Q: At the heart of this site is an arginine on a strand, in a neighbourhood crowded with aspartates and glutamates. The target is a transthyretin-like family protein from Strongyloides, and the binder is an antibody Fv.
Target sequence: MQSIGVRGILKCGNEPASNVHVKLIDEDRGPDSDDLLDSSYTDHDGKFQLSGHAYELTNIDVELHILHDCNNNGKTCQREWLIRIPEKYISQDREPKKFINLGTLNLEVELEQEDKECK
Starting antibody, heavy and light chains: VH: QVQLKESGPGLVAPSQSLSITCTVSGFSLTKYWINWVRQPPEKGLEWLGMIRPSGSTSYNSALKSRLSITKDNSKSQVFLKMNSLQTDDTARYYCAMSHRTYPLQYWGQGTLVTVSA VL: NIMMTQSPSSLAVSAGEKVTMSCKSSQSLDLSPFLEIPLAWYQQKPGQSPKLLIYWVSKRDSGVPDRFTGSGSGTDFTLTINSVQTEDLAVYYCHQSLLGSTFGGGTKLEIK

Structure prediction before any mutation:
Amino acid sequence: MQSIGVRGILKCGNEPASNVHVKLIDEDRGPDSDDLLDSSYTDHDGKFQLSGHAYELTNIDVELHILHDCNNNGKTCQREWLIRIPEKYISQDREPKKFINLGTLNLEVELEQEDKECK
Amino acid sequence: QVQLKESGPGLVAPSQSLSITCTVSGFSLTKYWINWVRQPPEKGLEWLGMIRPSGSTSYNSALKSRLSITKDNSKSQVFLKMNSLQTDDTARYYCAMSHRTYPLQYWGQGTLVTVSA
Amino acid sequence: NIMMTQSPSSLAVSAGEKVTMSCKSSQSLDLSPFLEIPLAWYQQKPGQSPKLLIYWVSKRDSGVPDRFTGSGSGTDFTLTINSVQTEDLAVYYCHQSLLGSTFGGGTKLEIK
Repeated sequence: MQSIGVRGILKCGNEPASNVHVKLIDEDRGPDSDDLLDSSYTDHDGKFQLSGHAYELTNIDVELHILHDCNNNGKTCQREWLIRIPEKYISQDREPKKFINLGTLNLEVELEQEDKECK
Repeated sequence: QVQLKESGPGLVAPSQSLSITCTVSGFSLTKYWINWVRQPPEKGLEWLGMIRPSGSTSYNSALKSRLSITKDNSKSQVFLKMNSLQTDDTARYYCAMSHRTYPLQYWGQGTLVTVSA
Repeated sequence: NIMMTQSPSSLAVSAGEKVTMSCKSSQSLDLSPFLEIPLAWYQQKPGQSPKLLIYWVSKRDSGVPDRFTGSGSGTDFTLTINSVQTEDLAVYYCHQSLLGSTFGGGTKLEIK
């Protein structure tokens, strides 16, 4: 039994990034699909909080996926941040011992590992 | 078993274009990133660019005007095109796989490209 | 663009000695103190393709011996080989993939 809890604040420049879709994902590097652990949207201040758990024999690979339109110039495909949560913050219990505060993240940054998601 | 193999022209004349194909197996181009990296003889590694699962690309800013990276997901092939070759573009060209925040875990053996009149 | 500067450019040591090599970035690679830093180290033995050693600053890739350790944060990163073996003769490259993708110039390790 493994669990993780994260929280933080999203901005786009100087403005809160509200209503941003944030997902906590158990990443699978093999042929299998990724597992969704939790999903939410940021509030009007850009705040989010996510937590989830998994029944796996091996350590889970946790990623935070942030689907947003910051500096996306009206394009229909959204920018997707794909960032990894360090393994050491995973609890071996059903409930996380504490939530990791990621601080404030500015979505203007163009990460090498980001991608696009089109509907 | 993950494998990458580069196939290129070997010898190219100056001012011509380079085309190299990276053929991959053991993973899907709809899930994994492919990076191009070159190494001139007796010199260091230089990242050229990458293509993402979505087809979005990024390039080394110093070389961007001469580079194009495309792929065919169904054929498991990634293509590097480089225009206006000069002799200092002589290098071993590698393709390498990455995944999201993971680094360049699997590399091809590279293909030597010599630019000479 | 983030520049990666490695030092020294080369060094020679006897087998069994401890080796430390440096990699500096022109700007911080920390997006947040609680997120993985996309800093990696590659080993390239003569005539071979590069091989991943260390990723996320300090995580050893599968099969990499315990004598290889990575550390650092911000702009300063270190690869340490605690007891160098003759098979460690190689050039070592650091690499960042936070903003773009950049290799350092390499550190050549020779065994006396």
That arginine is R84. What meets it at the start?

A: Light E36 and light W56 pack against it, and light E36 also pairs with it backbone to backbone. Nearby, light L35 lies on the target's I83 and L102, while heavy R100 forms salt bridges with the target's D34 and E63. Numbering runs sequentially along each chain. The structures and the verdicts on binding are all computed; none of them is a measurement.

Q: The first step pairs heavy P53A, in CDR-H2, with light F34Y, in CDR-L1. What happens?

A: The pair is predicted to boost binding, and both mutations enter the working design. Light Y34 keeps the contacts of F34 with the target's Y89, I100 and N101. Tyrosine retains the aromatic ring and adds a polar hydroxyl, which plausibly suits a patch with both greasy and polar residues. Heavy 53 has only slight contact with D115 before and after. Heavy W33 also gains packing on Q113 and D115, so the credit can't be divided.

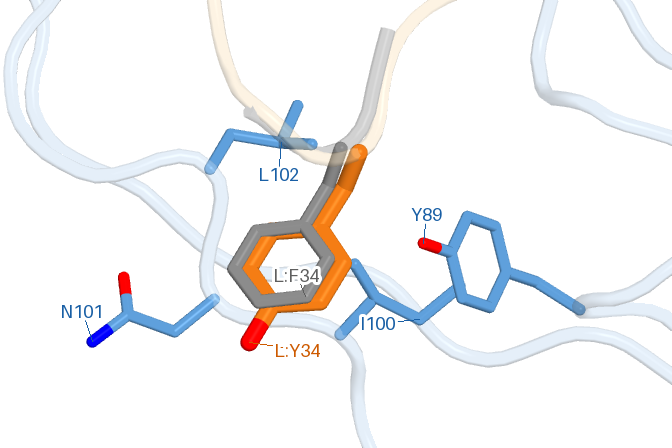
Light F34Y, with the old side chain in gray, the new one in orange and the target's Y89, I100, N101 and L102 in blue. These views use one predicted model apiece and draw its polar contacts as dashes; the discussion ignores those that don't recur across predictions.

Q: Next come light L35I, in CDR-L1, and light L98D, in CDR-L3. How do they fare together?

A: They come out far behind in the prediction, so the working design stays as it was. Light L35 had packed on I83 and L102; I35 now makes only slight contact, with Q113. Light L98 had paired backbone to backbone with the target's E112, and D98 loses that pairing. An aspartate facing a glutamate probably meets repulsion. Heavy W33 also leaves L82. This step alone can't say which mutation does the harm.

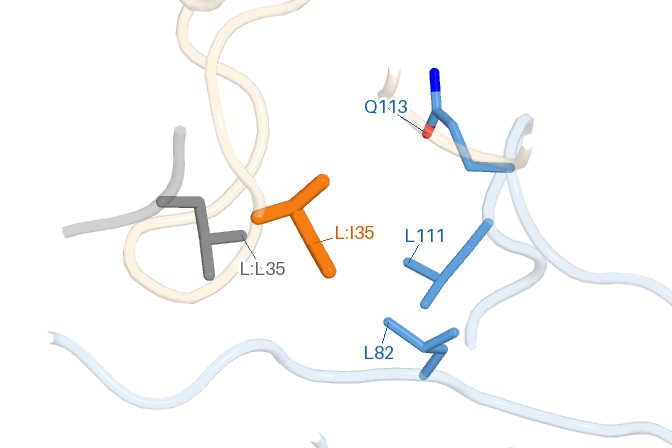
Light L35I, with the old binder laid onto the new pose, near the target's L82, L111 and Q113.

Q: What about heavy R100K, in CDR-H3, with light P38L, in CDR-L1?

A: The prediction puts them level with the working design, and they aren't carried forward. Heavy R100 bridges to both D34 and E63 on the target; K100 keeps the E63 bridge and the packing on L82 but loses D34. Lysine retains the positive charge, which probably helps it stand in for arginine among these acids. Light L38 gains packing on Q113, while heavy T101 loses its hydrogen bond to E63.

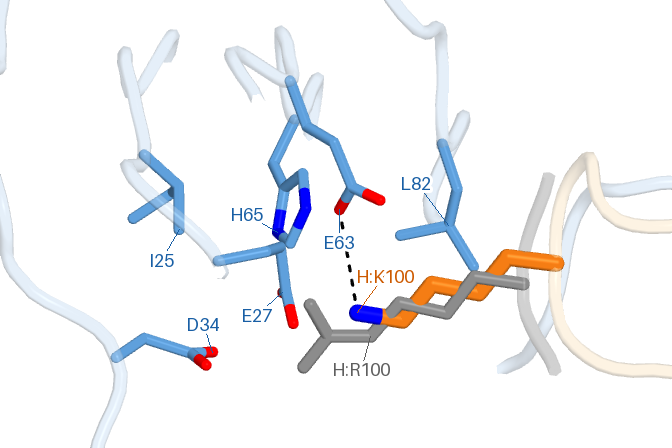
Heavy R100K, near the target's I25, E27, D34, E63, H65 and L82.

Q: Two CDR-H2 mutations follow, heavy A53S and heavy S58R. Do they change the outcome?

A: No, binding is predicted to stay about the same, and the working design keeps A53 and S58. Heavy S53 touches D115 as lightly as alanine did. Heavy R58, by contrast, goes from slight contact to a salt bridge with the target's E112, packing on E110 and E112, and a hydrogen bond to the backbone of L111. The charge match looks sensible, yet the contacts don't explain why it brings no predicted gain.

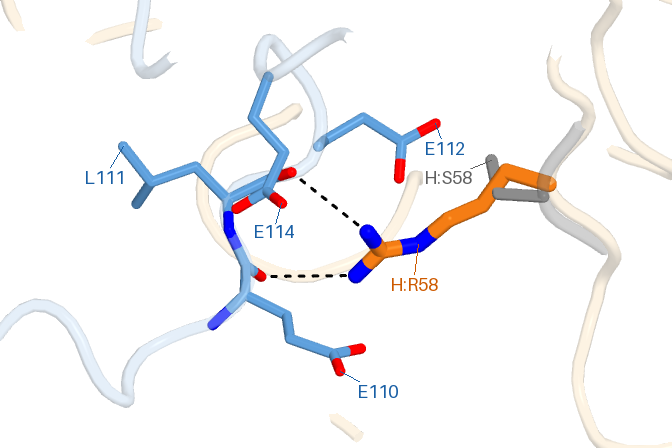
Heavy S58R, near the target's E110, L111, E112 and E114.

Q: Light L35I returns, this time with light D61H, in CDR-L2. What does the prediction say?

A: This pair comes out ahead, and both mutations join the working design. Light I35 keeps the packing on I83 and L102 and adds L105. Isoleucine is as greasy as leucine, so it plausibly suits this hydrophobic patch. Light 61 has no steady target contact with either residue. Since L35I is tolerated here, suspicion for the earlier large drop shifts towards light L98D.

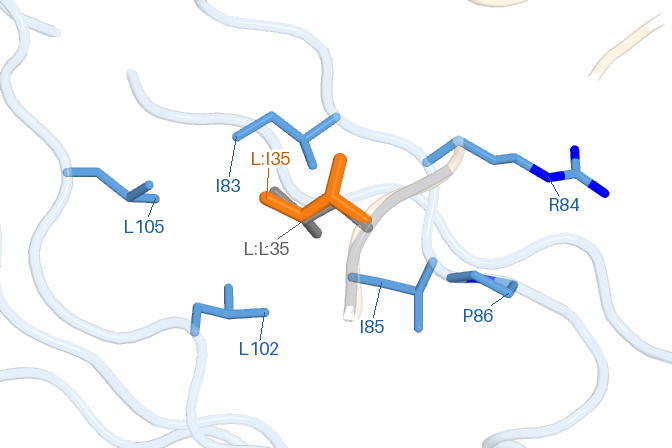
Light L35I, near the target's I83, R84, I85, P86, L102 and L105.

Q: Now light L31W and light Y34L, both in CDR-L1. Is the larger ring at one position worth losing the ring at the other?

A: Not in this pairing: it is predicted to diminish binding, and the working design is unchanged. Light W31 keeps L111 and adds W81 on the target. Light L34 still packs on I100 and picks up L102, but it gives up Y89 and N101, perhaps because leucine has neither an aromatic ring nor a polar group. Heavy R100 also loses its bridge to D34. The two mutations can't be separated.

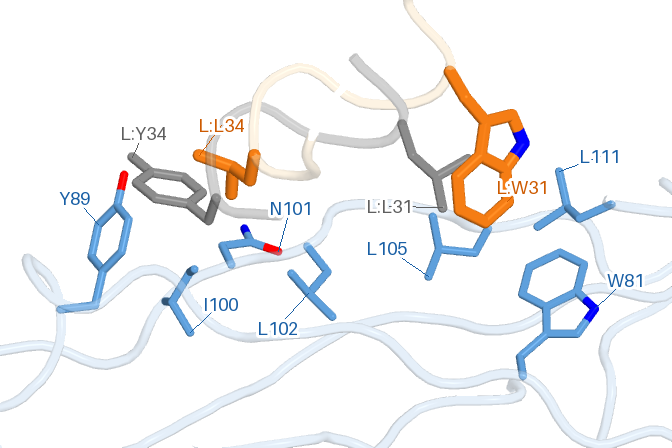
Light Y34L and light L31W, near the target's W81, Y89, I100, N101, L102, L105 and L111.

Q: Light P33I and light I35E are also in CDR-L1. How does a glutamate do at 35?

A: The pair comes out far behind in the prediction and is dropped. Light E35 abandons I83, L102 and L105 for P86 and a salt bridge with the target's K88, and the whole binder settles into a different pose. A charged side chain is probably a poor match for that hydrophobic patch. Light I33 gains packing on W81 and L105, which doesn't rescue the predicted result.

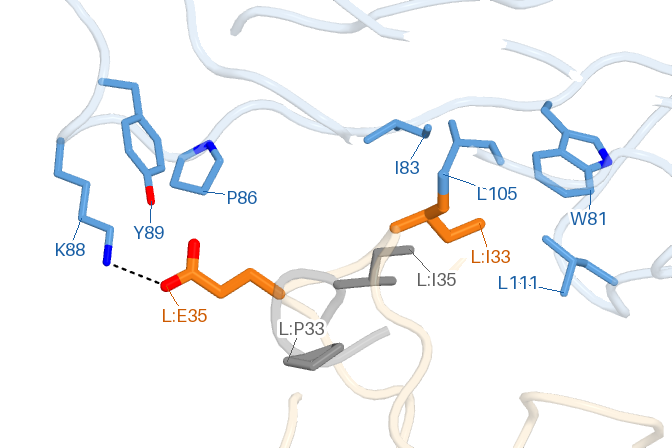
Light I35E and light P33I, with the old binder laid onto the new pose, near the target's W81, I83, P86, K88, Y89, L105 and L111.

Q: Heavy T101K puts a positive charge in CDR-H3, alongside light Y34T in CDR-L1. Do the target's acids reward it?

A: They don't appear to: binding is predicted to be weaker, and the working design stands. Heavy T101 bonds to E63, packs on L82, I83 and R84, and makes a backbone hydrogen bond to Q113. K101 forms salt bridges with E27, D61 and E63, but neighbouring heavy R100 loses D34 and E63 and turns to E80. Two adjacent positive residues may be competing for the same acids. Light T34 also loses N101, so the blame remains shared.

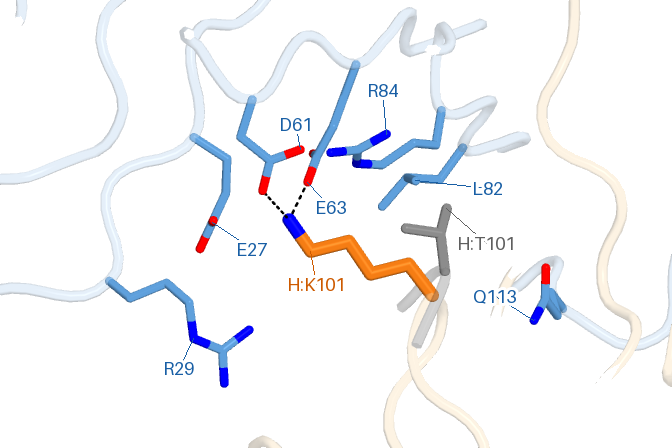
Heavy T101K, near the target's E27, R29, D61, E63, L82, R84 and Q113.

Q: What if light 35 becomes positive instead? This step has light I35R and light P38K, both in CDR-L1.

A: Binding is predicted to fall sharply, and neither mutation is kept. Light I35 packs on I83, L102 and L105; R35 manages slight contact with I83 and L111. As with glutamate, a charge seems out of place among these greasy residues. Light K38 touches Q113 as faintly as proline did. Heavy W33 loses L82 and heavy R100 loses D34.

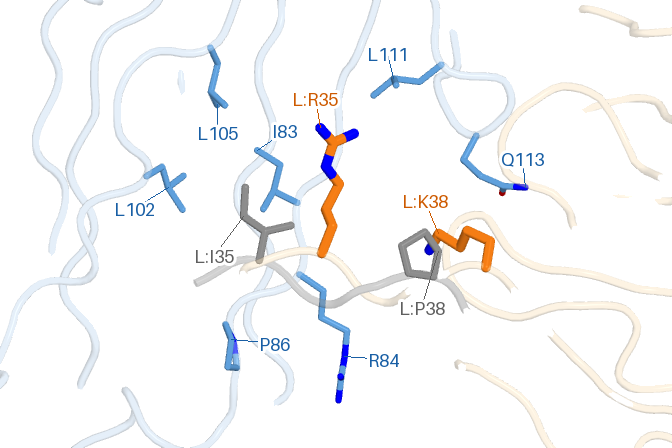
Light I35R and light P38K, near the target's I83, R84, P86, L102, L105, L111 and Q113.

Q: Heavy T101V, in CDR-H3, comes with light Y34F, which restores the starting residue in CDR-L1. Where does that land?

A: It comes out behind in the prediction, so T101 and Y34 remain. Heavy V101 packs on L82 alone, losing the bonds to E63 and Q113; valine's side chain cannot form a hydrogen bond like threonine's. Light F34 keeps Y89 and I100 and swaps N101 for L102. Heavy R100 again trades D34 and E63 for E80. Which mutation matters more is unresolved.

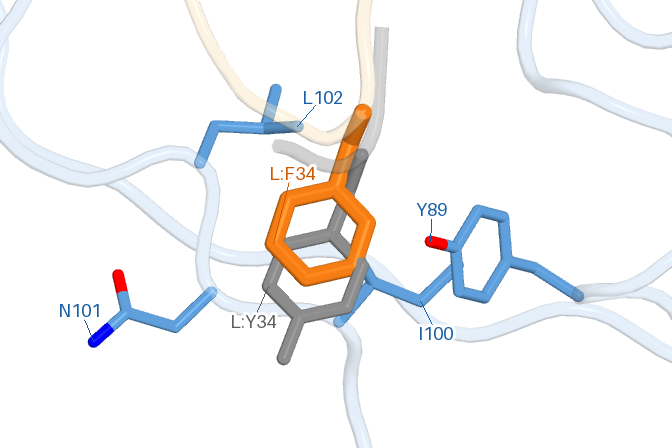
Light Y34F, near the target's Y89, I100, N101 and L102.

Q: Next, heavy Y32E, in CDR-H1, and light S32Y, in CDR-L1. Any difference?

A: None to speak of: the prediction is level, and the working design is retained. Heavy Y32 touches R29 lightly, and E32 has no steady contact. Light S32 bonds to the backbone of the target's L102 and packs on it; Y32 instead packs on W81 and L105 and bonds to the backbone of N106. One set of contacts seems to replace another, while light L31 loses L111.

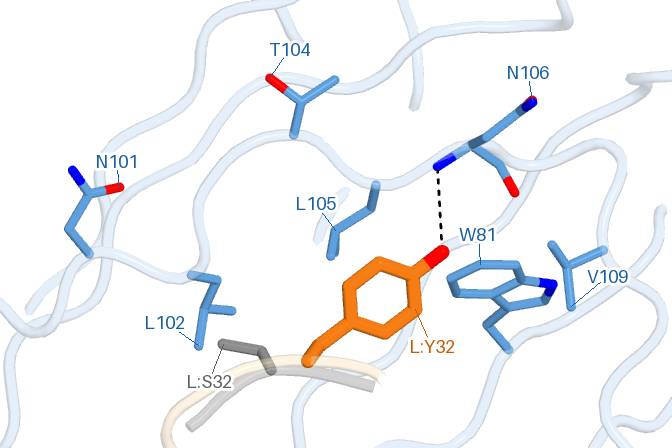
Light S32Y, near the target's W81, N101, L102, T104, L105, N106 and V109.

Q: Heavy S54K, in CDR-H2, and light L99N, in CDR-L3, both bring in polar groups. What follows?

A: A large predicted drop, so both are left out. Heavy S54 makes two kinds of hydrogen bond to D115, through its backbone and its side chain, and packs on K116. K54 gives these up for salt bridges with E80 and E117 and packing on D115. Light N99 gains a hydrogen bond to the backbone of E110. On paper the new contacts look ample, and they don't explain the size of the fall.

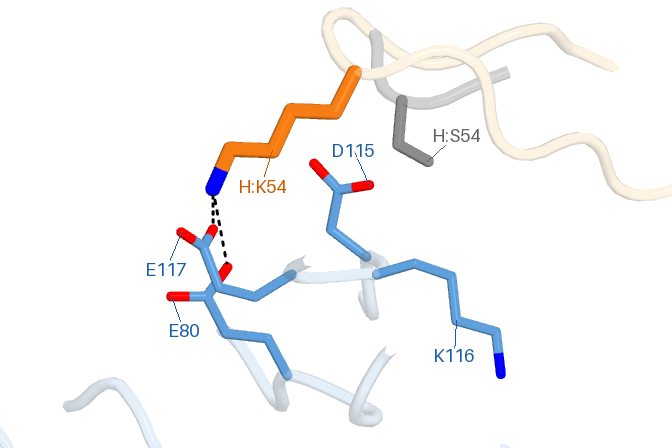
Heavy S54K, near the target's E80, D115, K116 and E117.

Q: Heavy H99Y, in CDR-H3, is paired with light G100L, in CDR-L3. How do they score?

A: They are predicted to boost binding and both enter the working design. Heavy H99 had a hydrogen bond to E27; Y99 packs on E27 and R29, perhaps helped by its larger aromatic side chain. Light 100 has slight contact with E112 either way. Heavy Y32 gains a bond to the backbone of R29, and light S97 one to Q113. The gain belongs to the pair.

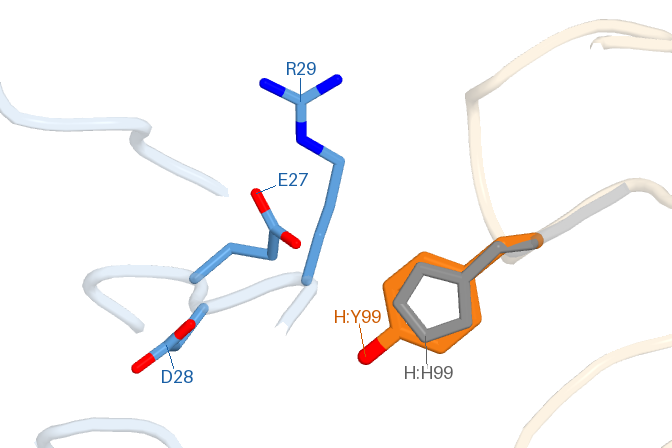
Heavy H99Y, near the target's E27, D28 and R29.

Q: Light E36L, in CDR-L1, changes the residue beside R84, and light L100D, in CDR-L3, comes with it. What is the result?

A: The pair comes out far behind in the prediction, and the working design keeps E36 and L100. Light L36 still packs on R84 and P86 but loses the backbone pairing with R84. Light D100 makes the same faint contact with E112 as leucine. The charges now look wrong on both sides, with an acid lost near R84 and one added near E112. Heavy R100 also gives up D34, and the two effects can't be told apart.

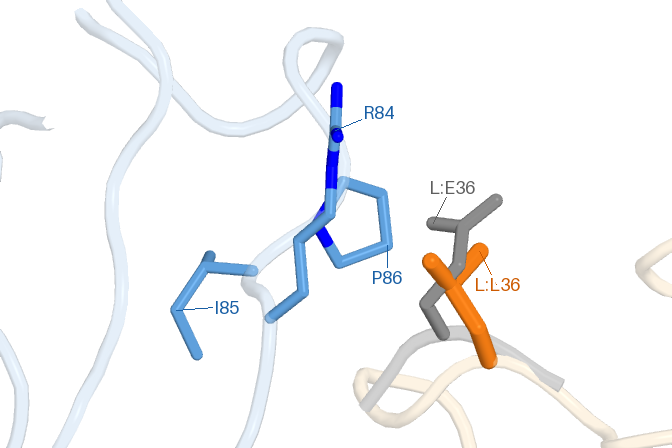
Light E36L, near the target's R84, I85 and P86.

Q: Heavy S58R is tried again in CDR-H2, with heavy Y99H taking CDR-H3 back to histidine. Does either shift the balance?

A: Together they leave predicted binding about where it was, and neither is adopted. Heavy R58 goes from no steady contact to a hydrogen bond with the backbone of L111. Heavy H99 has slight contact with E27 and loses the packing on R29. A small loss may be offsetting a small gain, or neither may matter much, so the earlier benefit can't be pinned on heavy H99Y.

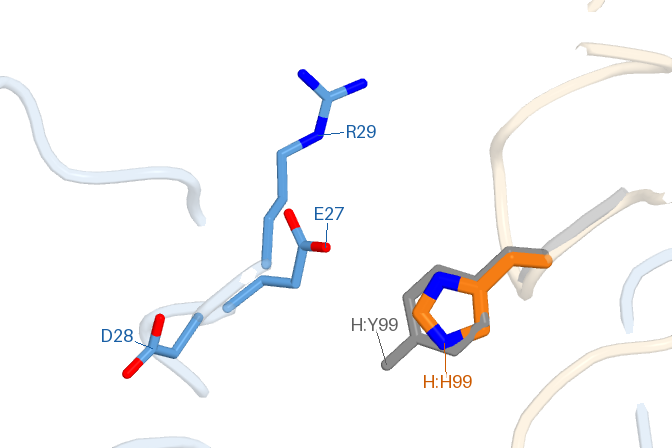
Heavy Y99H, near the target's E27, D28 and R29.

Q: Which design is best overall?

A: The one carrying heavy P53A and H99Y with light F34Y, L35I, D61H and G100L. It is predicted to bind far better than the start.
Final antibody, heavy and light chains: VH: QVQLKESGPGLVAPSQSLSITCTVSGFSLTKYWINWVRQPPEKGLEWLGMIRASGSTSYNSALKSRLSITKDNSKSQVFLKMNSLQTDDTARYYCAMSYRTYPLQYWGQGTLVTVSA VL: NIMMTQSPSSLAVSAGEKVTMSCKSSQSLDLSPYIEIPLAWYQQKPGQSPKLLIYWVSKRHSGVPDRFTGSGSGTDFTLTINSVQTEDLAVYYCHQSLLLSTFGGGTKLEIK

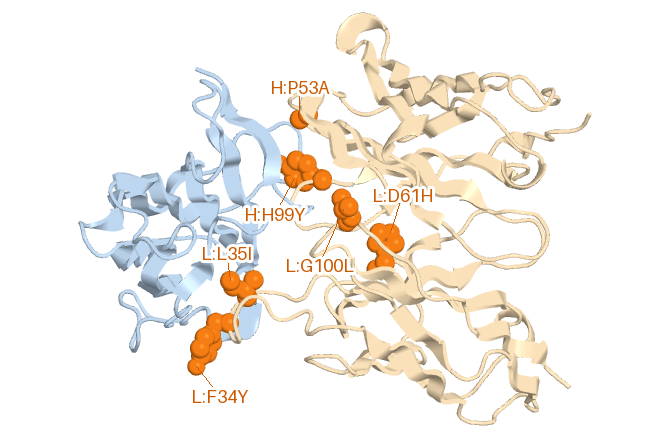
The whole final complex, with the target in pale blue, the binder in pale orange and the side chains that differ from the start as orange spheres.

Q: So what does this target want from a binder?

A: The predictions favor a greasy, uncharged side chain at light 35, against I83, L102 and L105. Leucine and isoleucine both serve, while glutamate and arginine each accompany a large drop. At light 34 they favor tyrosine, facing Y89, I100 and N101; phenylalanine, leucine and threonine all come out behind, though always with a partner mutation.

Heavy 100 wants a positive charge for D34 and E63, and lysine does about as well as arginine. Beside it, threonine at heavy 101 is the safer choice, since lysine and valine both fare worse, but each was tested with a change at light 34. Serine at heavy 54, bonded to D115, and glutamate at light 36, against R84, also look worth keeping, with the same caution about partners.

Avoid acids in the part of CDR-L3 that faces E112: aspartate at light 98 or light 100 goes with a large predicted loss, and the case is stronger at 98. Finally, don't count contacts as gains in themselves. Arginine at heavy 58 reaches L111 both times it is tried, and predicted binding stays level.